Edits to an antibody Fv against a PAS domain S-box protein

The target is a PAS domain S-box protein from Pseudomonas viridiflava.

Target sequence (residues cited without a prefix): LQLSEEKFAKAFHASPDGLTISRVRDGVILEVNEGFSRITGYTEKQCLERSTLDLGIWADLSERQAVIEHIKRHGSVHEFRTRIRGSEGNIRLCELSAHPVLIDGEGCLLTISRDVT

Starting Fv (heavy chain H: and light chain L:, each numbered sequentially): VH: DVQLQESGPSLVKPSQTLSLTCSVTGDSVTSDGWSWIRKFPGNRLEYMGFVLPGGFLVYNPSLKSRISITRDTSKNQYYLDLNSVTTEDTATYYCANSDLDYWGQGTLVTVSA VL: DIVLTQSPATLSVTPGNSVSLSCRASQSTSGDLHWYQQKSHESPRLLIKYASTLESGIPSRFSGSGSGTDFTLSINSVETEDFGMYFCQQEKDLDLTFGGGTKLEIK

The predicted pose of the binder on its target:
Amino acid sequence: LQLSEEKFAKAFHASPDGLTISRVRDGVILEVNEGFSRITGYTEKQCLERSTLDLGIWADLSERQAVIEHIKRHGSVHEFRTRIRGSEGNIRLCELSAHPVLIDGEGCLLTISRDVT
Amino acid sequence: DVQLQESGPSLVKPSQTLSLTCSVTGDSVTSDGWSWIRKFPGNRLEYMGFVLPGGFLVYNPSLKSRISITRDTSKNQYYLDLNSVTTEDTATYYCANSDLDYWGQGTLVTVSA
Amino acid sequence: DIVLTQSPATLSVTPGNSVSLSCRASQSTSGDLHWYQQKSHESPRLLIKYASTLESGIPSRFSGSGSGTDFTLSINSVETEDFGMYFCQQEKDLDLTFGGGTKLEIK
Repeated sequence: LQLSEEKFAKAFHASPDGLTISRVRDGVILEVNEGFSRITGYTEKQCLERSTLDLGIWADLSERQAVIEHIKRHGSVHEFRTRIRGSEGNIRLCELSAHPVLIDGEGCLLTISRDVT
Repeated sequence: DVQLQESGPSLVKPSQTLSLTCSVTGDSVTSDGWSWIRKFPGNRLEYMGFVLPGGFLVYNPSLKSRISITRDTSKNQYYLDLNSVTTEDTATYYCANSDLDYWGQGTLVTVSA
Repeated sequence: DIVLTQSPATLSVTPGNSVSLSCRASQSTSGDLHWYQQKSHESPRLLIKYASTLESGIPSRFSGSGSGTDFTLSINSVETEDFGMYFCQQEKDLDLTFGGGTKLEIK
């Protein structure tokens, strides 16, 4: 169990892409990696217990709407181009992928953001 | 041209399992997400849960211990099982797609001794 | 969890008059608020998505407005076919809740 948790943490935090794990029920961010903080400018403490909607990182809410609708229709989303607004107002073009996963009996969404600016 | 039709018993006794079927035509049950919603006497609507393409399930937390949603791709159907019902589960049950823009006609289920 | 409070519970109107139905959310939905109509013996029908986007086939006398926590469905010149129940619904990150409904009835 400890080894499995260590392997996950290393893979999650070593990724060059921005990763989050959020709870499906309310969108609350449970985990972020350094890549996500680099892309958005928000620290882990600023992200945890808040949603991406609360953080205001969606530059265009219609893109968020499209992502959610795609997940509901297709079960996931792959390499969706979207604009992310950082903490200083800067815009980055990202490819976003999102996959539902079950973690400790809780429905979660693993989101991967790759900066392609 | 997607059509949904609920079927199942109209009367269920307390403590039993309520089991309903939704038949889907005009789309594959695996190519969209599918939902169950119920309307209580007094017109209150409650979202019960859905299944995404790929089989991922999201349940209303108030029902999580009692609800099961499953699919049968060979019959192009999906199902609701609600365990341990009480008279408070008396409602009209609807199936719908995950965006709630296609709805079945609804089926009234009465829970009574 | 987001609680949606609709008011009034019942609204009586003479056909030809205009009405507004209120939906208040316990926390911000950021426009993930939709409106449905349900007439007697029918299934709910989607009228408006994302607070203000009118669905195809819905008469232009229906409109939606609002943001944050306060949302309004407006019906200009109510017609006899408009009587029934109206529900707001939110969906934040795949979690869905409905308001308690407003019954629109003839005066």

All structures and binding outcomes described here come from computation, not measurement.

Round 1. H:P53→V and H:F56→N alter two CDR-H2 residues: the proline rests against R73, H74 and G75, and the phenylalanine against P100, V101 and G107. Predicted affinity for the pair is severely compromised. Neither new residue can be placed reliably, so contacts offer no explanation. Losing a rigid proline and a large nonpolar ring could each be costly. The starting design remains the running best.

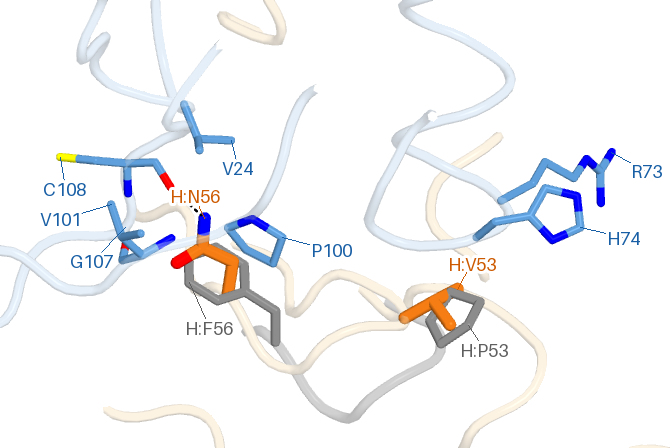
H:F56→N and H:P53→V, with old side chains in gray, new ones in orange, and target residues including R73, H74, P100 and V101 in blue. Throughout, dashed lines are the polar contacts of just the one model drawn; the description keeps to bonds found in a majority of the models.

Round 2. H:P53→H replaces the same proline, while L:D95→I replaces a CDR-L3 aspartate lying against R25. When these edits are introduced into the running best, predicted binding is weakened. The modelled complex is again too uncertain to interpret, and the loss cannot be assigned to either edit. Neither is kept.

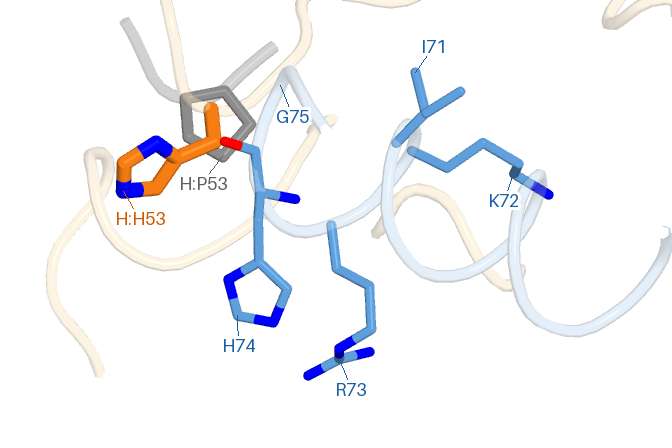
H:P53→H beside target residues I71 to G75.

Round 3. H:F56→I exchanges the ring on P100, V101 and G107 for a branched aliphatic side chain. With this edit, computed binding comes out stronger than for the running best. The isoleucine keeps those partners and adds L102. Nearby, H:L52 moves from K72 to P100, H:P53 meets K72 and H:V58 meets R25, while L:L94 leaves V24. The smaller nonpolar group probably fits this hydrophobic strand better. The edit is carried forward.

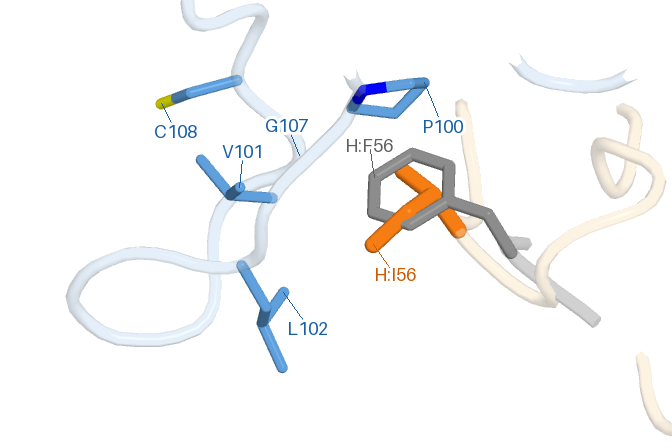
H:F56→I with target residues P100, V101, L102 and G107.

Round 4. H:S98→Y enlarges a CDR-H3 serine that sits against K72. L:D93→S replaces an aspartate that contacts D26 and G27, hydrogen-bonds to S51 and the D26 backbone, and forms a salt bridge with R64. According to the structural model, the pair decreases binding. H:Y98 still meets K72, but L:S93 only grazes R25, D26 and R64. The Fv shifts, breaking the backbone hydrogen bond between H:G33 and K72. Crowding by the tyrosine or loss of the aspartate's polar network may be responsible. Both edits are dropped.

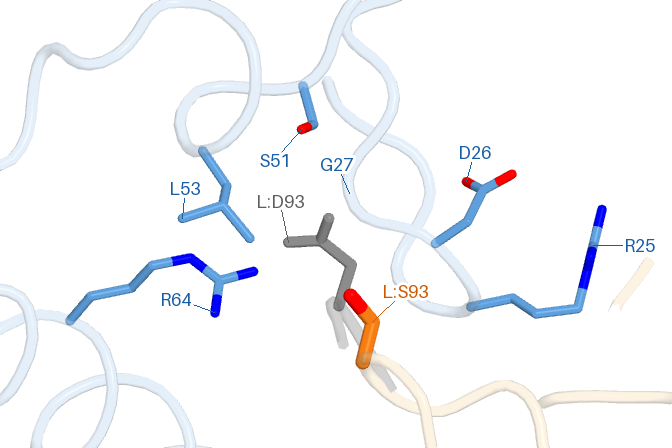
L:D93→S with target residues including D26, G27, S51 and R64.

Round 5. H:D32→E lengthens a CDR-H1 acid that forms a salt bridge with R73. Predicted affinity is compromised. The glutamate keeps the charge but loses the bridge, only brushing R73. Its extra methylene may leave the carboxylate at the interface without a well-placed partner. The running best is unchanged.

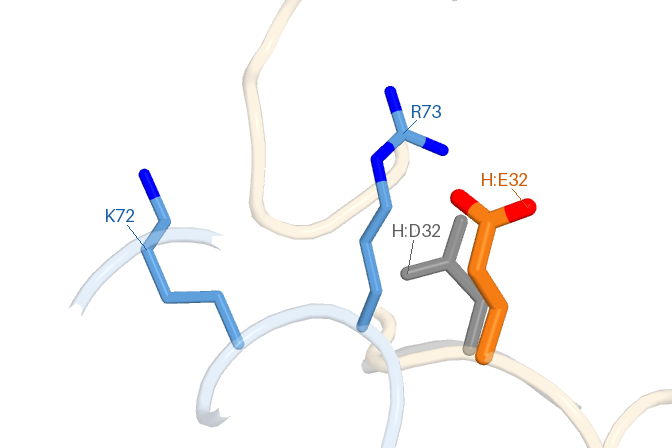
H:D32→E beside target residues K72 and R73.

Round 6. L:S30→Y and L:L94→F put aromatic rings in place of a CDR-L1 serine touching L53 and a CDR-L3 leucine touching K72. When both are introduced, modelled binding is improved. L:Y30 retains L53 and hydrogen-bonds to D54, while L:F94 spans V24, I68 and K72. H:S98 also gains a hydrogen bond to the K72 backbone. The rings appear to cover surface beyond the reach of the smaller residues, though their contributions are not separated here. Both are carried forward.

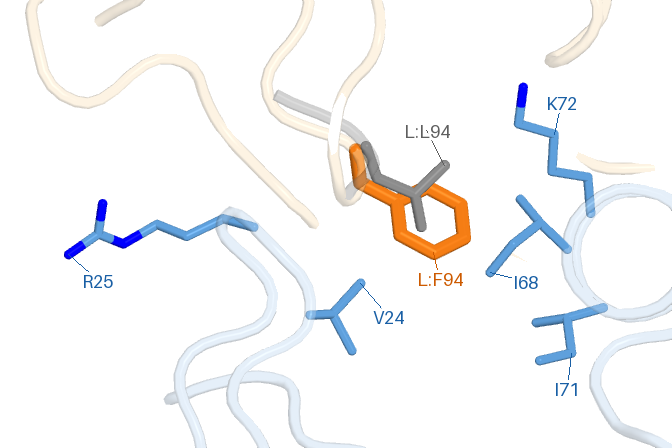
L:L94→F with target residues including V24, I68 and K72.

Round 7. H:F50→M changes a CDR-H2 phenylalanine that only skims V24. With this edit, predicted binding comes out about equal to the running best. The methionine has no persistent target contact. L:F94 gains a backbone hydrogen bond with R25, while H:L52 leaves P100 and L:D93 loses its hydrogen bonds to D26 and S51. The position seems to contribute little directly, and the phenylalanine stays.

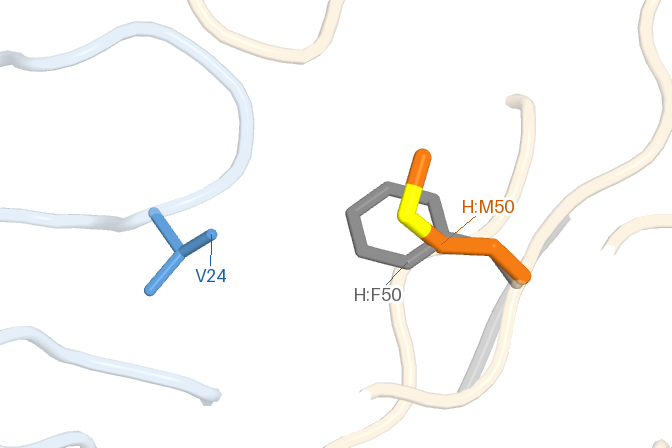
H:F50→M near target residue V24.

Round 8. H:D32→Q puts a neutral amide in place of the aspartate that lies against R73 and pairs with its charge. According to the structural model, binding is essentially unaffected. The glutamine still contacts R73 without the salt bridge, and H:S98 loses its hydrogen bond to K72. The bridge therefore looks dispensable, and its loss alone is unlikely to explain round 5. The edit is not kept.

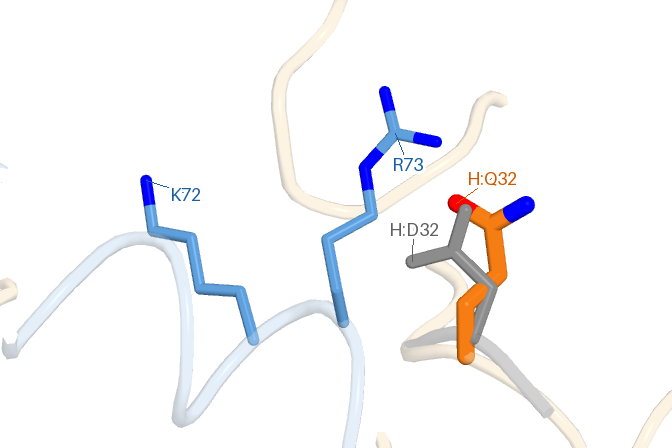
H:D32→Q beside target residues K72 and R73.

Round 9. L:E91→W replaces a CDR-L3 glutamate that forms a salt bridge with K72. Predicted affinity is essentially unaltered. The tryptophan lies against K72 and hydrogen-bonds to it through its own backbone. H:F50 and L:D93 also gain contacts with this lysine, while H:P53 leaves it and H:S98 loses its hydrogen bond. The new contacts plausibly offset the lost ones. The glutamate is retained.

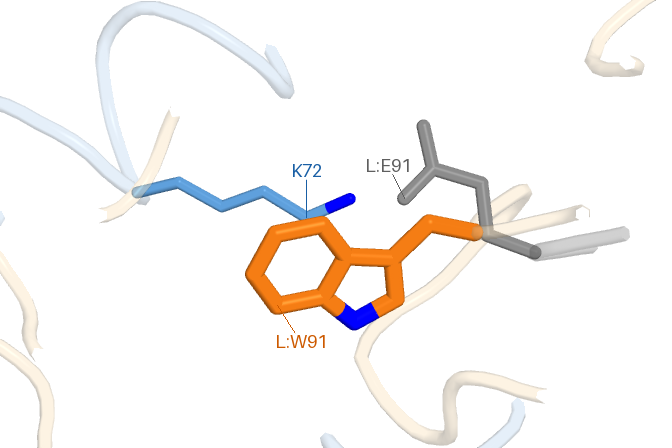
L:E91→W beside target residue K72.

Round 10. H:D32→N and L:D32→N neutralize two aspartates, salt-bridged to R73 and R64 respectively. When they are introduced into the running best, predicted binding is improved. Both asparagines make only glancing contact, H:N32 with K72 and R73, and L:N32 with R64 and Q65. Salt bridges from H:D101 to R73 and L:K92 to D54 also disappear, while the backbones of L:K92 and L:F94 gain hydrogen bonds to R64 and R25. These contacts do not clearly explain the gain, although amides may cost less than acids to withdraw from water. Both edits are carried forward.

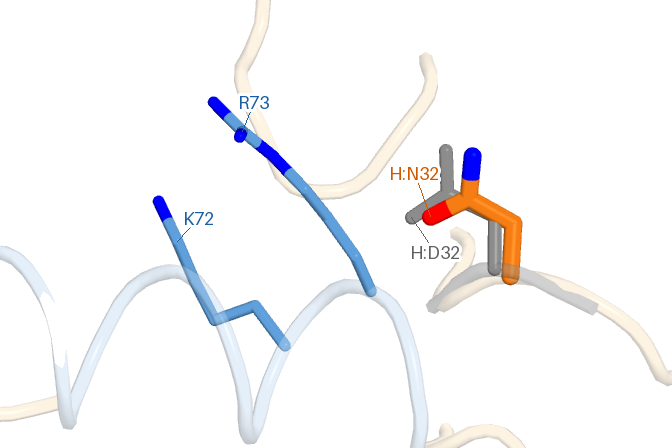
H:D32→N beside target residues K72 and R73.

Round 11. L:Y30→M replaces the tyrosine that rests on L53 and hydrogen-bonds to D54. With this edit, computed binding comes out weaker than for the running best. Methionine keeps L53 but cannot donate the hydrogen bond, and a restored salt bridge from L:K92 to D54 does not compensate. This suggests that the tyrosine's hydroxyl, ring or both are useful in their own right. The tyrosine stays.

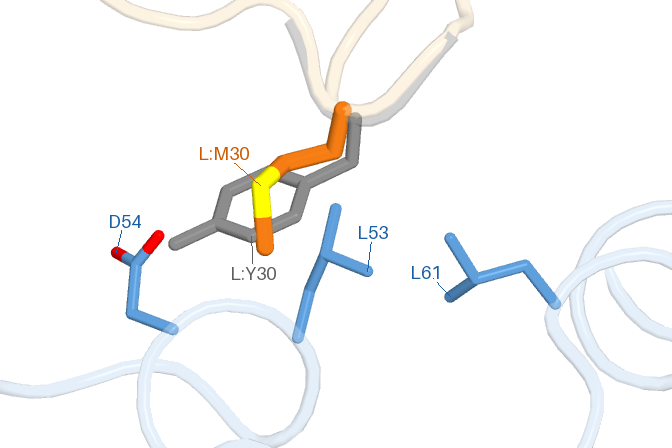
L:Y30→M with target residues L53, D54 and L61.

Round 12. L:N32→D and L:F94→L restore two starting residues. The asparagine only brushes R64 and Q65, whereas the phenylalanine contacts V24, R25, I68 and K72 and shares a backbone hydrogen bond with R25. According to the structural model, the pair leaves binding about the same. L:L94 reaches only I68, but L:D32 regains its salt bridge with R64, as does L:K92 with D54. Recovered charge pairs may balance lost packing, or both effects may be small. Neither reversion is kept.

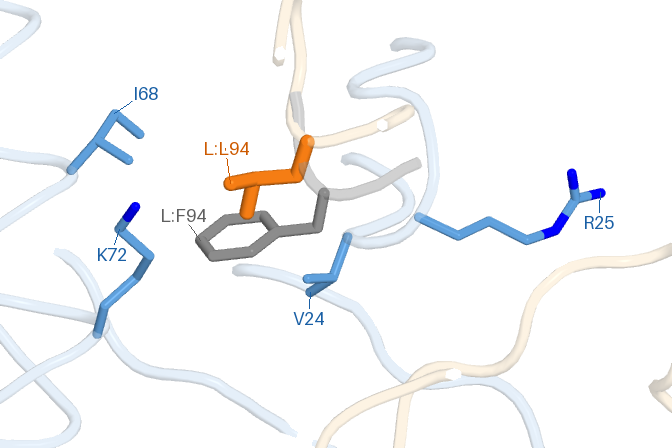
L:F94→L with target residues V24, R25, I68 and K72.

Round 13. H:L52→I changes a leucine lying on I71 and P100, and H:S98→K changes the serine that contacts K72 and hydrogen-bonds to its backbone. Predicted affinity for the pair is compromised. H:I52 meets K72 instead, and H:K98 brings a positive charge close to that same lysine. The Fv shifts and H:G33 loses its backbone bond, as in round 4. Repulsion or bulk at H:98 is a likely cause, though the isoleucine may contribute. Both edits are dropped.

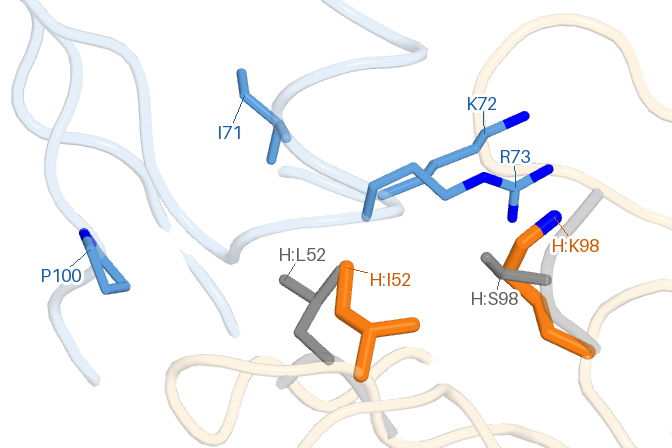
H:L52→I and H:S98→K with target residues I71, K72, R73 and P100.

Round 14. H:I56→N puts a polar amide where isoleucine covers P100, V101 and L102. When it is introduced, modelled binding is weakened. The asparagine keeps only P100, which supports the inference that this strand prefers a nonpolar partner. The same substitution may account for part of the loss in round 1. The isoleucine stays.

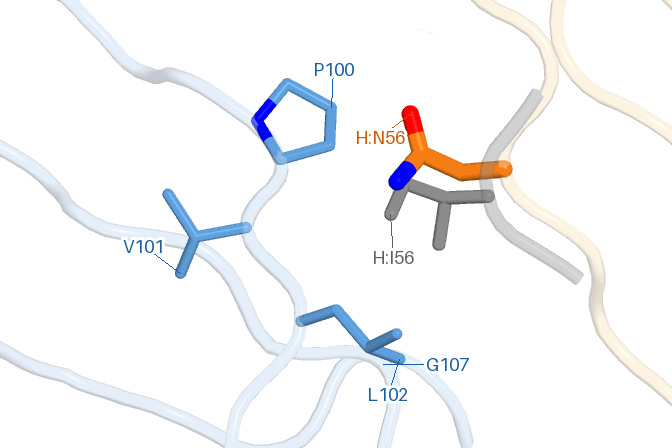
H:I56→N with target residues P100, V101, L102 and G107.

Round 15. H:V58→A trims a valine touching V24 and R25. L:Y50→F removes the hydroxyl from a CDR-L2 tyrosine that lies along Q65 and E69 and hydrogen-bonds to the latter. With these edits, predicted binding comes out weaker than for the running best. H:A58 keeps only R25 and L:F50 only Q65, while H:I56 loses V101 and L102. Thinner packing and the missing hydrogen bond could each contribute. Neither edit is kept.

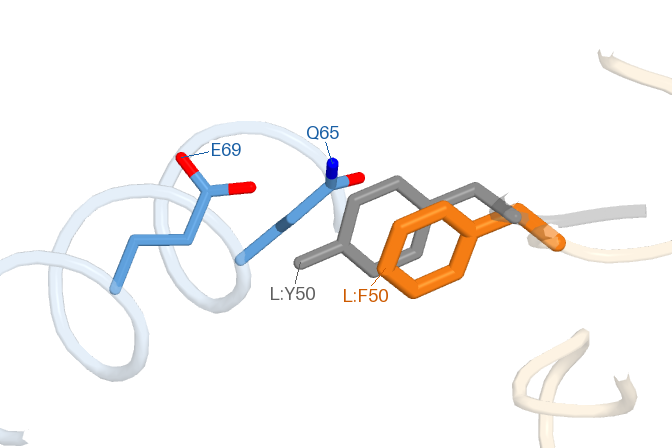
L:Y50→F beside target residues Q65 and E69.

The best design overall is that of round 10, carrying H:D32→N, H:F56→I, L:S30→Y, L:D32→N and L:L94→F. It is predicted to bind far better than the starting Fv, and its interface is modelled with confidence.

Final Fv: VH: DVQLQESGPSLVKPSQTLSLTCSVTGDSVTSNGWSWIRKFPGNRLEYMGFVLPGGILVYNPSLKSRISITRDTSKNQYYLDLNSVTTEDTATYYCANSDLDYWGQGTLVTVSA VL: DIVLTQSPATLSVTPGNSVSLSCRASQSTYGNLHWYQQKSHESPRLLIKYASTLESGIPSRFSGSGSGTDFTLSINSVETEDFGMYFCQQEKDFDLTFGGGTKLEIK

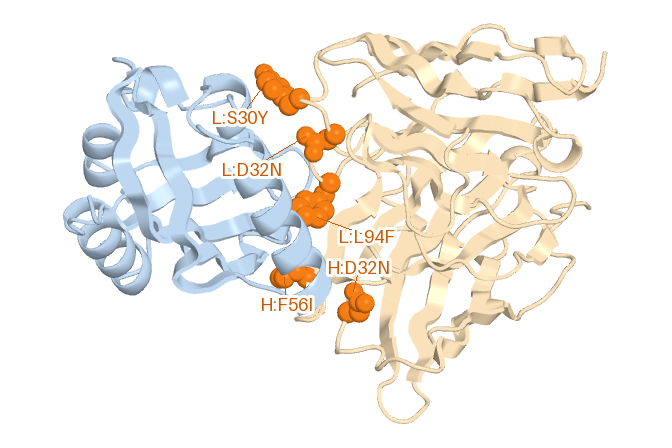
The whole final complex, with the target in pale blue, the Fv in pale orange and side chains that differ from the start as orange spheres.

The predictions favor a binder that covers the target's nonpolar patches and closely surrounds K72. On the P100 to L102 strand, they prefer isoleucine at H:56 to phenylalanine or asparagine. H:L52, H:P53 and H:V58 extend that surface, and every design that changes one of them is predicted to bind less well, though each carries a second edit. Around K72, the favored arrangement combines a backbone bond from H:G33, a small serine at H:98 and acids at H:99 and L:91, with tryptophan tolerated at L:91.

On the light chain, the predictions favor tyrosine at L:30 for L53 and D54. Paired edits give less certain support to tyrosine at L:50 for E69 and aspartate at L:93 for R64. Phenylalanine at L:94 covers more target than leucine, but its separate benefit is unproven. More salt bridges do not necessarily mean stronger predicted binding, since neutral asparagines at H:32 and L:32 together outperform the aspartates. The changes to avoid, as modelled, are glutamate at H:32, a polar amide at H:56, methionine at L:30 and, probably, a bulky or positive side chain at H:98 or any replacement of H:P53.